Mutating an antibody against a HicB-like antitoxin

The target is a HicB-like antitoxin domain-containing protein from the Parcubacteria group: MKALWYSVSTIMKIPMLEINIPLFIIREGKAFVAYTPALDLSTAGKTRKEAEKRFSQAVQIFFEETIKRGTLASALLDLGWQKTNRVWMPPIVVSNEMKSLTLHA

The starting binder is an antibody Fv: VH: EVQLVESGGGLVQPGGSLRLSCAASGFDFELYDIHWVRQAPGKGLEWVGLIIPFVDLPIYDPKFQDRATISADNSKNTAYLQMNSLRAEDTAVYYCARMEDGKLDYWGQGTLVTVSS VL: DIQMTQSPSSLSASVGDRVTITCRASRDIRNDLNWYQQKPGKAPKVLIYYADKLYEGVPSRFSGSGSGTDYTLTISSLQPEDFATYYCLQDYSFPRTFGQGTKVEIK

Predicted complex (target, then binder):
């Protein structure tokens, strides 16, 4: 139980915030990139699992730091979060498409 | 202009309960954290906790967590501190203060809570 | 919890004096330190945040310095309105903790 107790002591006790954000996994050569437009935040790893683990850690740090500074509200508003039906929601991904474009040189 | 006004203080018997209010005006209440700080007569300042109204998230000093509840009503621009099981050492002036980018920039005038038999 | 120890607990000074108040944290707080001024019967007012940044409207005779565990508030030329109690506050981690205060008195 020391590891659990130690991990809580940095922030004291913060109730669990449950959020749902879009996550894209992008393959760039041999690497995997985890990206969310909700926080404009990306991480990379040699495997998909590593990229997702680093992504979860980065999201955790974002919330911990903004809560510490008292800037959570302004940070989310700057990222385009909106209040709908008394709940704050990230920007919603409405489409993901391949576009064919003709470029003239 | 930014204003915070505490109310709800008074005389309470040991073991009793009290709910303090922090009425805010002059700013968008939901966008700023509200902290509660107390000061016993002749003593220094002591942090009690805060509420993040944007996500309805309270954070407490552990020594108050089992008998305090901090909340916010965004429709009334008001934060609350509920204290239960009050003791003589809880006698203090209770302040609310607004957090703005790492500083408590506006404070209310305080409300006195006296716990005695 | 991070303990904040202020020194001295009180001091007597004359108008025009240079006054120095120190605050020591029990561990590194990475400049997440505020200074507050409180006059009797009034709420505190912020003077300095992030160790050395002057809050708007605060006279330039107030300054903050330090890093790590050791921080200092300096009043370069004490004025009659500066007789008050001064508190440091760490906002590096929860719970937030104040120093015990330093009372600056006329003498």

Binder residues carry H: for the heavy chain or L: for the light, and target residues have no prefix. Numbering runs sequentially along each chain, without an antibody scheme. Every structure and binding verdict here comes from computation, not experiment.

The site centres on the helical stretch from Ile67 to Leu77, with Leu17, Lys83 and Trp88 on nearby strands. Heavy-chain loops cover its hydrophobic surface, while CDR-H3 and the light chain meet Lys68 and Arg69. Each variant is built on the best design so far, the incumbent, and judged against it.

We begin with H:Phe54 to Asp and L:Tyr92 to Leu. The phenylalanine rests on Ala73, Leu76 and Trp88, and the tyrosine grazes Lys68. Predicted affinity decreases sharply, and no reliable pose emerges. Burying a carboxylate in a hydrophobic patch is the likelier culprit.

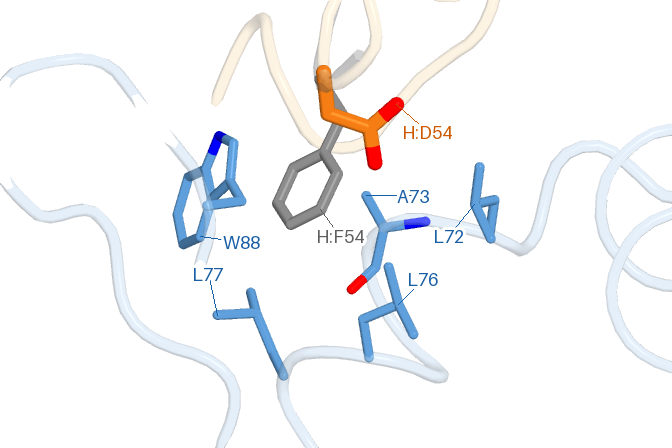
H:Phe54 to Asp on the earlier pose near Ala73, Leu76 and Trp88, with old side chains gray, new ones orange and target residues blue. The close-ups each come from a single predicted structure, whose polar contacts are dashed; the discussion ignores those that don't recur across predictions.

Next come H:Glu30 to Arg, H:Leu57 to Phe and L:Arg96 to Glu. The original residues respectively pair with Lys83, lie against Pro15 and Leu17, and hydrogen-bond to the Lys68 backbone. The variant is predicted to bind far more weakly and cannot be placed confidently. Either charge reversal could remove a polar anchor.

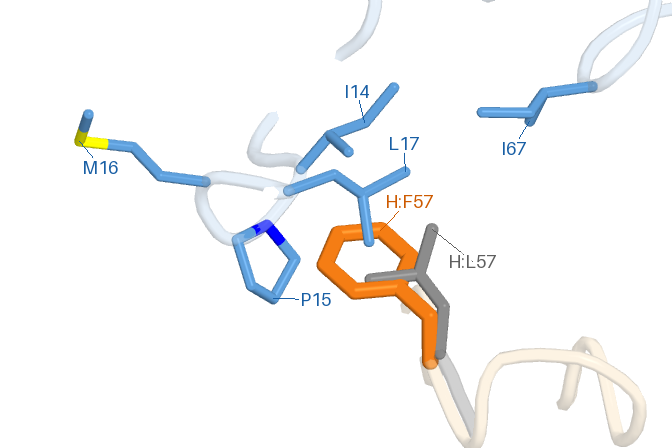
H:Leu57 to Phe on the earlier pose, near Pro15 and Leu17.

Now take H:Ile52 to Val and H:Gly102 to Asn. The isoleucine packs against Ile67, and the glycine shares a backbone hydrogen bond with Arg69. The pair is predicted to weaken binding. Both contacts dwindle, and L:Asp32 loses its salt bridge to Lys68. Valine may be too short to cover Ile67 well.

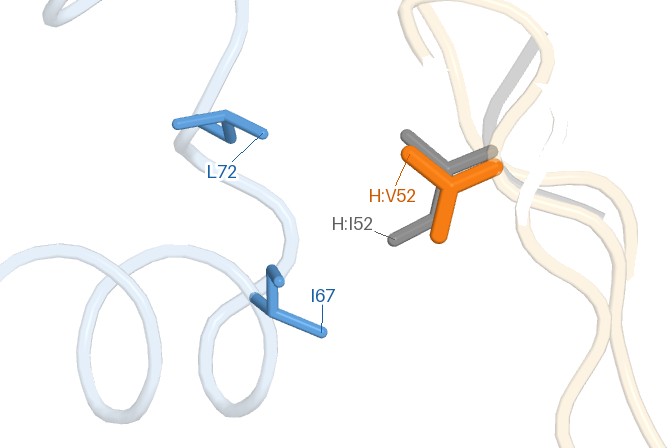
H:Ile52 to Val beside Ile67 and Leu72.

Another variant combines H:Leu31 to Phe, H:Asp33 to Glu and H:Gly102 to Asp. The leucine sits on Ala73 and Leu77, the aspartate skims Ile67 and Gly70, and the glycine bonds to Arg69. This is a much poorer predicted binder, with no trustworthy pose. Every replacement is larger, so crowding is plausible.

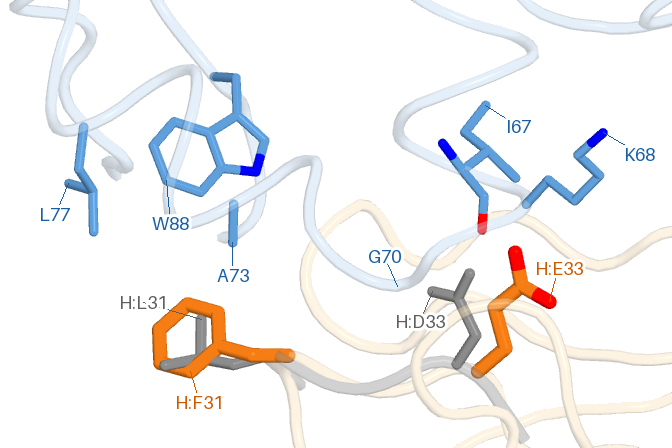
H:Leu31 to Phe and H:Asp33 to Glu near Ile67, Gly70, Ala73 and Leu77.

Consider H:Leu57 to His, at the Pro15 and Leu17 contact, with L:Ser93 to Asn, which has no steady partner. Predicted affinity decreases. Histidine keeps Pro15 but loses Leu17, and the asparagine stays clear of the target, so reduced packing may be the cost in this pose.

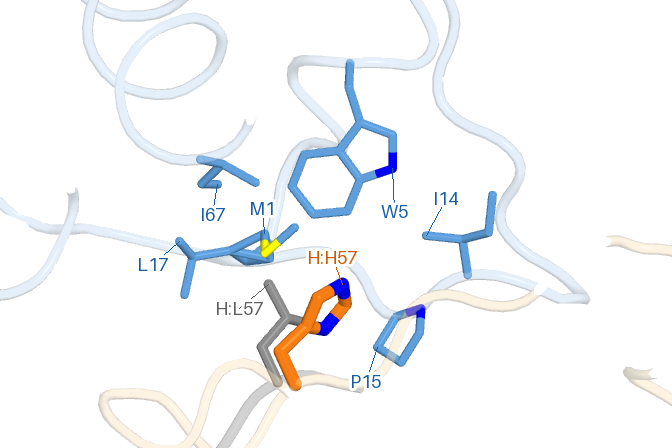
H:Leu57 to His near Pro15 and Leu17.

We then pair H:Ile52 to Asp with H:Leu57 to Met, changing the partners of Ile67 and of Pro15 and Leu17. This is predicted to destabilize the complex severely, leaving no convincing pose. Aspartate would probably shed water against Ile67 with little in return.

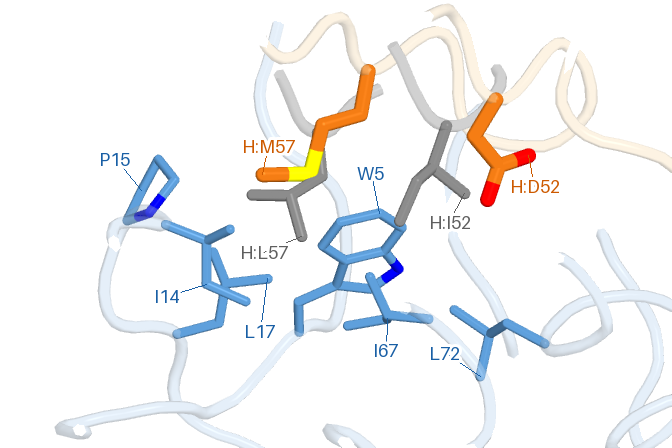
H:Ile52 to Asp and H:Leu57 to Met near Pro15, Leu17, Ile67 and Leu72.

H:Ile52 to Tyr, again at Ile67, comes with H:Pro58 to Phe and H:Met99 to Ser. The proline brushes Pro15, and the methionine brushes Arg69 and Gly70. Predicted affinity decreases greatly, and the pose is unresolved. Tyrosine may be too bulky, or losing proline may reshape the loop.

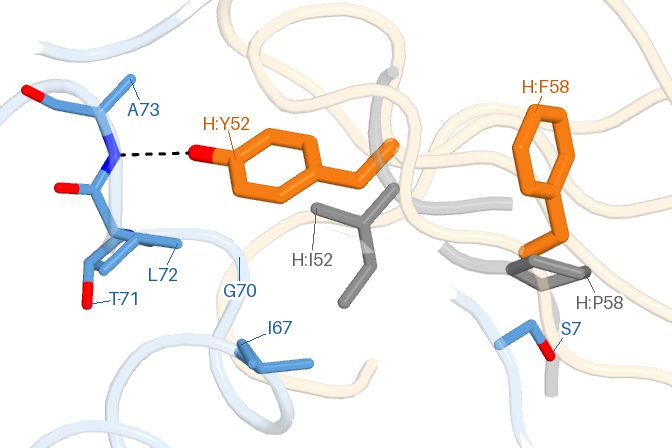
H:Ile52 to Tyr and H:Pro58 to Phe near Ile67, Gly70 and Leu72.

Next are H:Ile52 to Ser, H:Phe54 to Gln and H:Leu57 to Arg, the CDR-H2 residues covering Ile67, the Leu76 patch and Leu17. The set is predicted to weaken binding drastically, with no dependable pose. Together they probably strip too much hydrophobic surface from the loop, though none can be blamed alone.

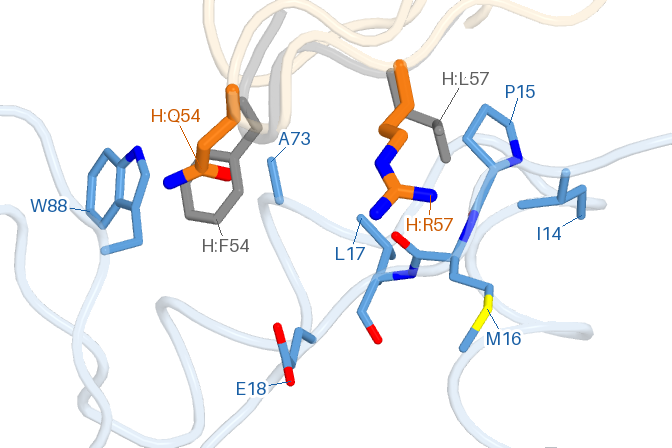
H:Phe54 to Gln and H:Leu57 to Arg on the earlier pose, near Leu17, Ala73 and Trp88.

On the light chain, we make L:Asp32 to Glu and L:Asp91 to Gly. The former residue forms a salt bridge with Lys68, which the latter only grazes. Predicted affinity is essentially unchanged, and the incumbent stays. Glutamate loses the bridge and approaches the like-charged Glu65, perhaps offset by a new backbone hydrogen bond from L:Tyr92 to Lys68.

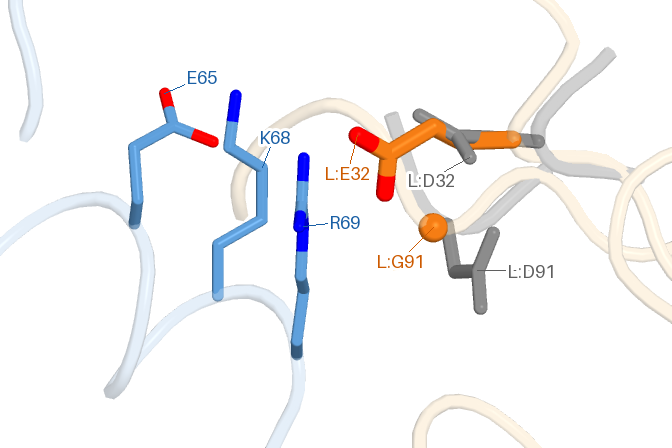
L:Asp32 to Glu and L:Asp91 to Gly near Glu65, Lys68 and Arg69.

H:Ile52 to Val returns with H:Leu57 to Lys, altering the contacts with Ile67, Pro15 and Leu17. The variant is predicted to bind much more weakly and finds no reliable pose. Thinning neighbouring hydrophobic contacts together may be more than this arrangement tolerates.

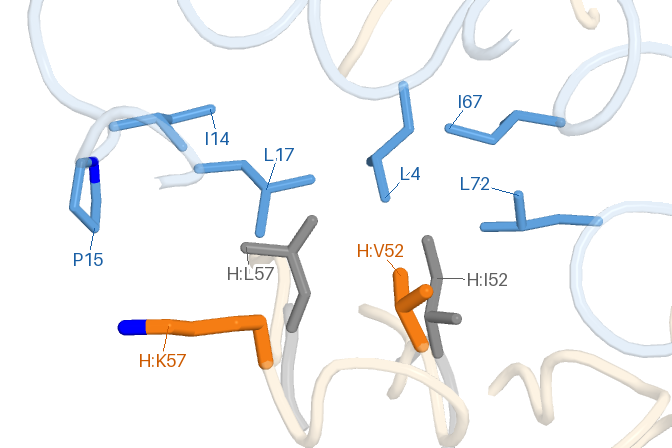
H:Ile52 to Val and H:Leu57 to Lys near Pro15, Leu17 and Ile67.

Now come H:Glu30 to Asp, H:Leu57 to Tyr and L:Pro95 to Val. The glutamate bonds to Lys83 and Trp88, the leucine meets Pro15 and Leu17, and the proline has no steady contact. The result is a poorer predicted binder. The pose shifts, tyrosine retains only Pro15, and aspartate loses its partners, suggesting that reach matters as well as charge.

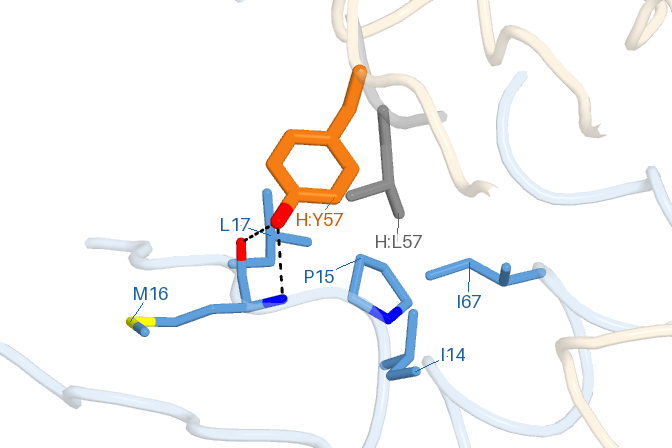
H:Leu57 to Tyr near Pro15 and Leu17.

Take H:Asp33 to Ser, L:Asp91 to Thr and L:Tyr92 to Asp. The first position lightly touches Ile67 and Gly70, and the others Lys68. The combination is predicted to destabilize the complex. L:Asp92 gains a salt bridge and a backbone hydrogen bond with Lys68, but the pose shifts and brings L:Arg30 near that lysine, where repulsion may undo the gain.

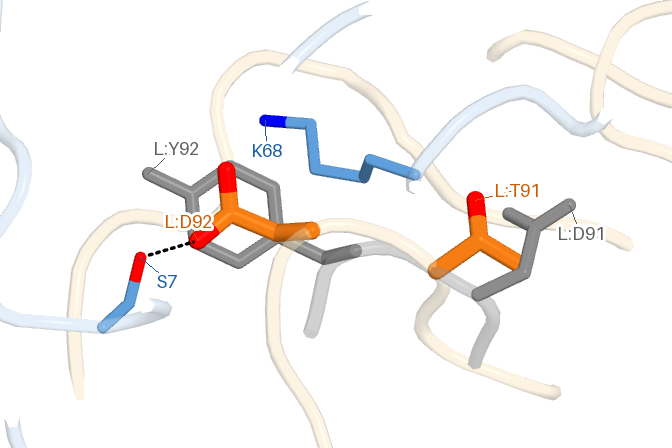
L:Tyr92 to Asp and L:Asp91 to Thr near Lys68.

We turn to H:Leu31 to Ile, H:Phe54 to Trp and L:Asp91 to Thr. The leucine lies on Ala73 and Leu77, the phenylalanine on Ala73, Leu76 and Trp88, and the aspartate beside Lys68. Predicted affinity increases, and all three mutations enter the new incumbent.

In a shifted pose, tryptophan reaches Leu17, Ile19 and Phe63 while keeping Leu76 and Trp88. H:Ile31 and H:Asp28 also pack on Trp88, and threonine touches the target only lightly. L:Asp32 switches from Lys68 to Arg69, and H:Gly102 from Arg69 to Gly70. Fuller hydrophobic packing by the larger ring is a likely explanation, although no mutation is tested alone.

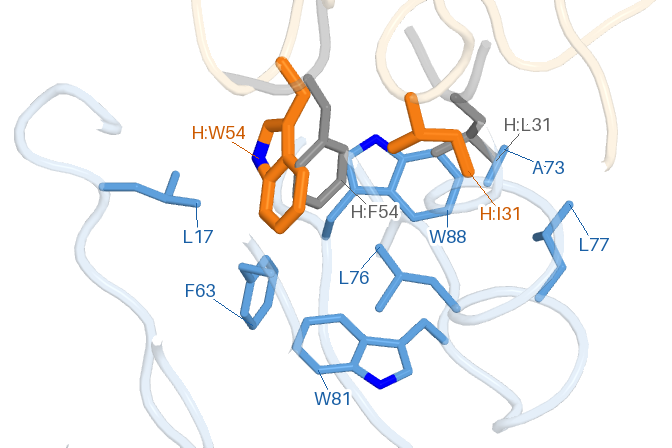
H:Phe54 to Trp and H:Leu31 to Ile near Leu17, Phe63, Leu76 and Trp88, with the old binder laid onto the new pose.

From there we try H:Asp28 to Thr, L:Asp32 to Glu and L:Phe94 to Leu. The old residues meet Trp88, Arg69, and Met12 and Lys68, respectively. These changes are predicted to weaken binding greatly, and no credible pose remains. Several contacts are disturbed at once, so the cause is unclear.

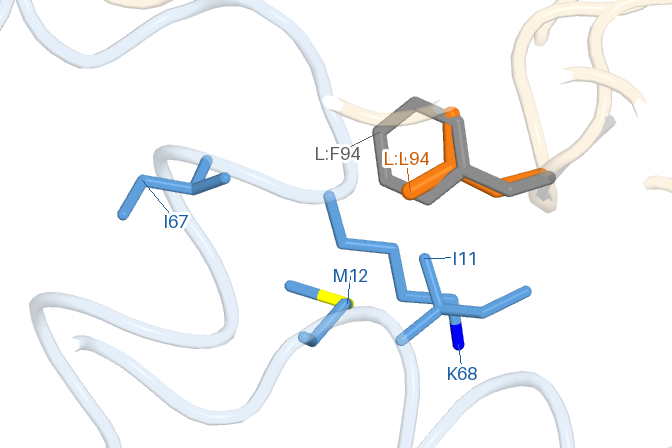
L:Phe94 to Leu on the earlier pose, near Met12, Ile67 and Lys68.

Next we combine H:Leu57 to Arg with H:Gly102 to Ser. The leucine now lies against Pro15 and Ile67, and the glycine bonds to the Gly70 backbone. This variant is predicted to bind more tightly and becomes the incumbent, with both mutations retained.

Serine keeps the Gly70 bond and adds one to the Arg69 backbone, plausibly because its small hydroxyl fits close to the main chain. Arginine makes no steady contact, while H:Val55 picks up Ile67 and H:Ile52 gains Leu72. The leucine therefore seems dispensable in this pose.

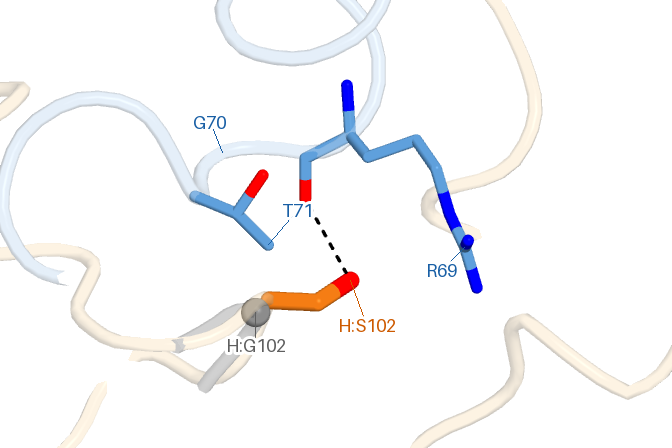
H:Gly102 to Ser beside Arg69, Gly70 and Thr71.

Consider H:Asp33 to Ser, H:Trp54 to Phe and L:Tyr92 to Asp. The tryptophan fills the pocket around Phe63, the aspartate skims Ile67 and Gly70, and the tyrosine grazes Lys68. Predicted affinity decreases steeply, with no confident placement. Phenylalanine may underfill the pocket, but the other two mutations also appeared together in an earlier, poorer predicted binder.

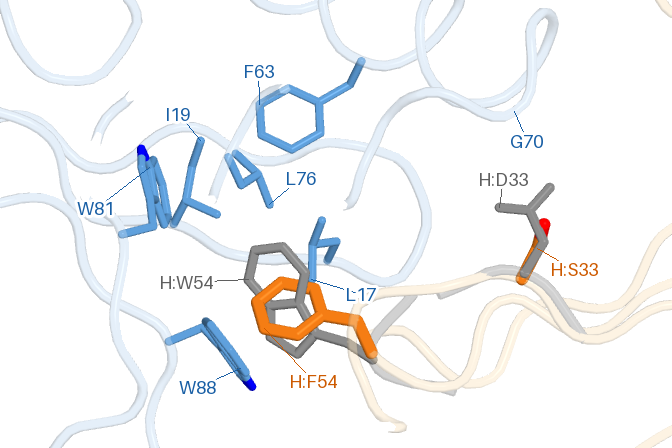
H:Trp54 to Phe and H:Asp33 to Ser on the earlier pose, near Ile19, Phe63, Gly70 and Leu76.

Then come H:Ile52 to Val, H:Ile59 to Asn and L:Phe94 to Ile. All three original residues touch Ile67, H:Ile59 only faintly. H:Ile52 also covers Leu72, and L:Phe94 covers Lys68. The variant is predicted to bind more weakly. Valine loses Leu72, asparagine makes no steady contact, and the new isoleucine only brushes Lys68, so thinner packing along the helix is the likely reason.

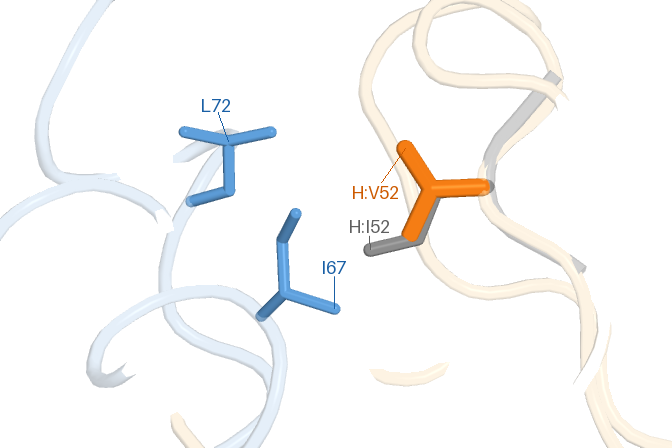
H:Ile52 to Val near Ile67 and Leu72, with the old binder laid onto the new pose.

The best design overall carries H:Leu31 to Ile, H:Phe54 to Trp, H:Leu57 to Arg, H:Gly102 to Ser and L:Asp91 to Thr. It is a far better predicted binder than the start, although confidence in its modelled interface is only moderate.

Its sequence is: VH: EVQLVESGGGLVQPGGSLRLSCAASGFDFEIYDIHWVRQAPGKGLEWVGLIIPWVDRPIYDPKFQDRATISADNSKNTAYLQMNSLRAEDTAVYYCARMEDSKLDYWGQGTLVTVSS VL: DIQMTQSPSSLSASVGDRVTITCRASRDIRNDLNWYQQKPGKAPKVLIYYADKLYEGVPSRFSGSGSGTDYTLTISSLQPEDFATYYCLQTYSFPRTFGQGTKVEIK

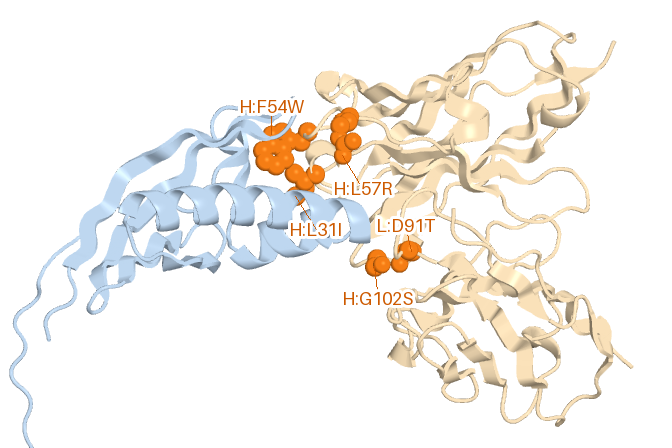
The final complex, with the target pale blue, the binder pale orange and side chains that differ from the start as orange spheres.

So what does this target want? The predictions favor a large aromatic, H:Trp54, in the pocket formed by Leu17, Ile19, Phe63, Leu76 and Trp88. Around it they favor branched hydrophobic side chains, with H:Ile31 over Ala73, Leu77 and Trp88, and H:Ile52 over Ile67 and Leu72. The ring of L:Phe94 covers Ile67 and Lys68.

At the polar edges, they favor H:Glu30 reaching Lys83 and Trp88, and L:Asp32 pairing with Arg69. The backbone from Lys68 to Gly70 takes hydrogen bonds from L:Arg96, H:Asp101 and the small H:Ser102.

The predictions argue against polar residues at H:52 or H:54, smaller ones at H:52 or L:94, and charge reversals at H:30 or L:96. An added salt bridge is no guarantee of a predicted gain. Because every variant combines mutations, each of these preferences remains an inference.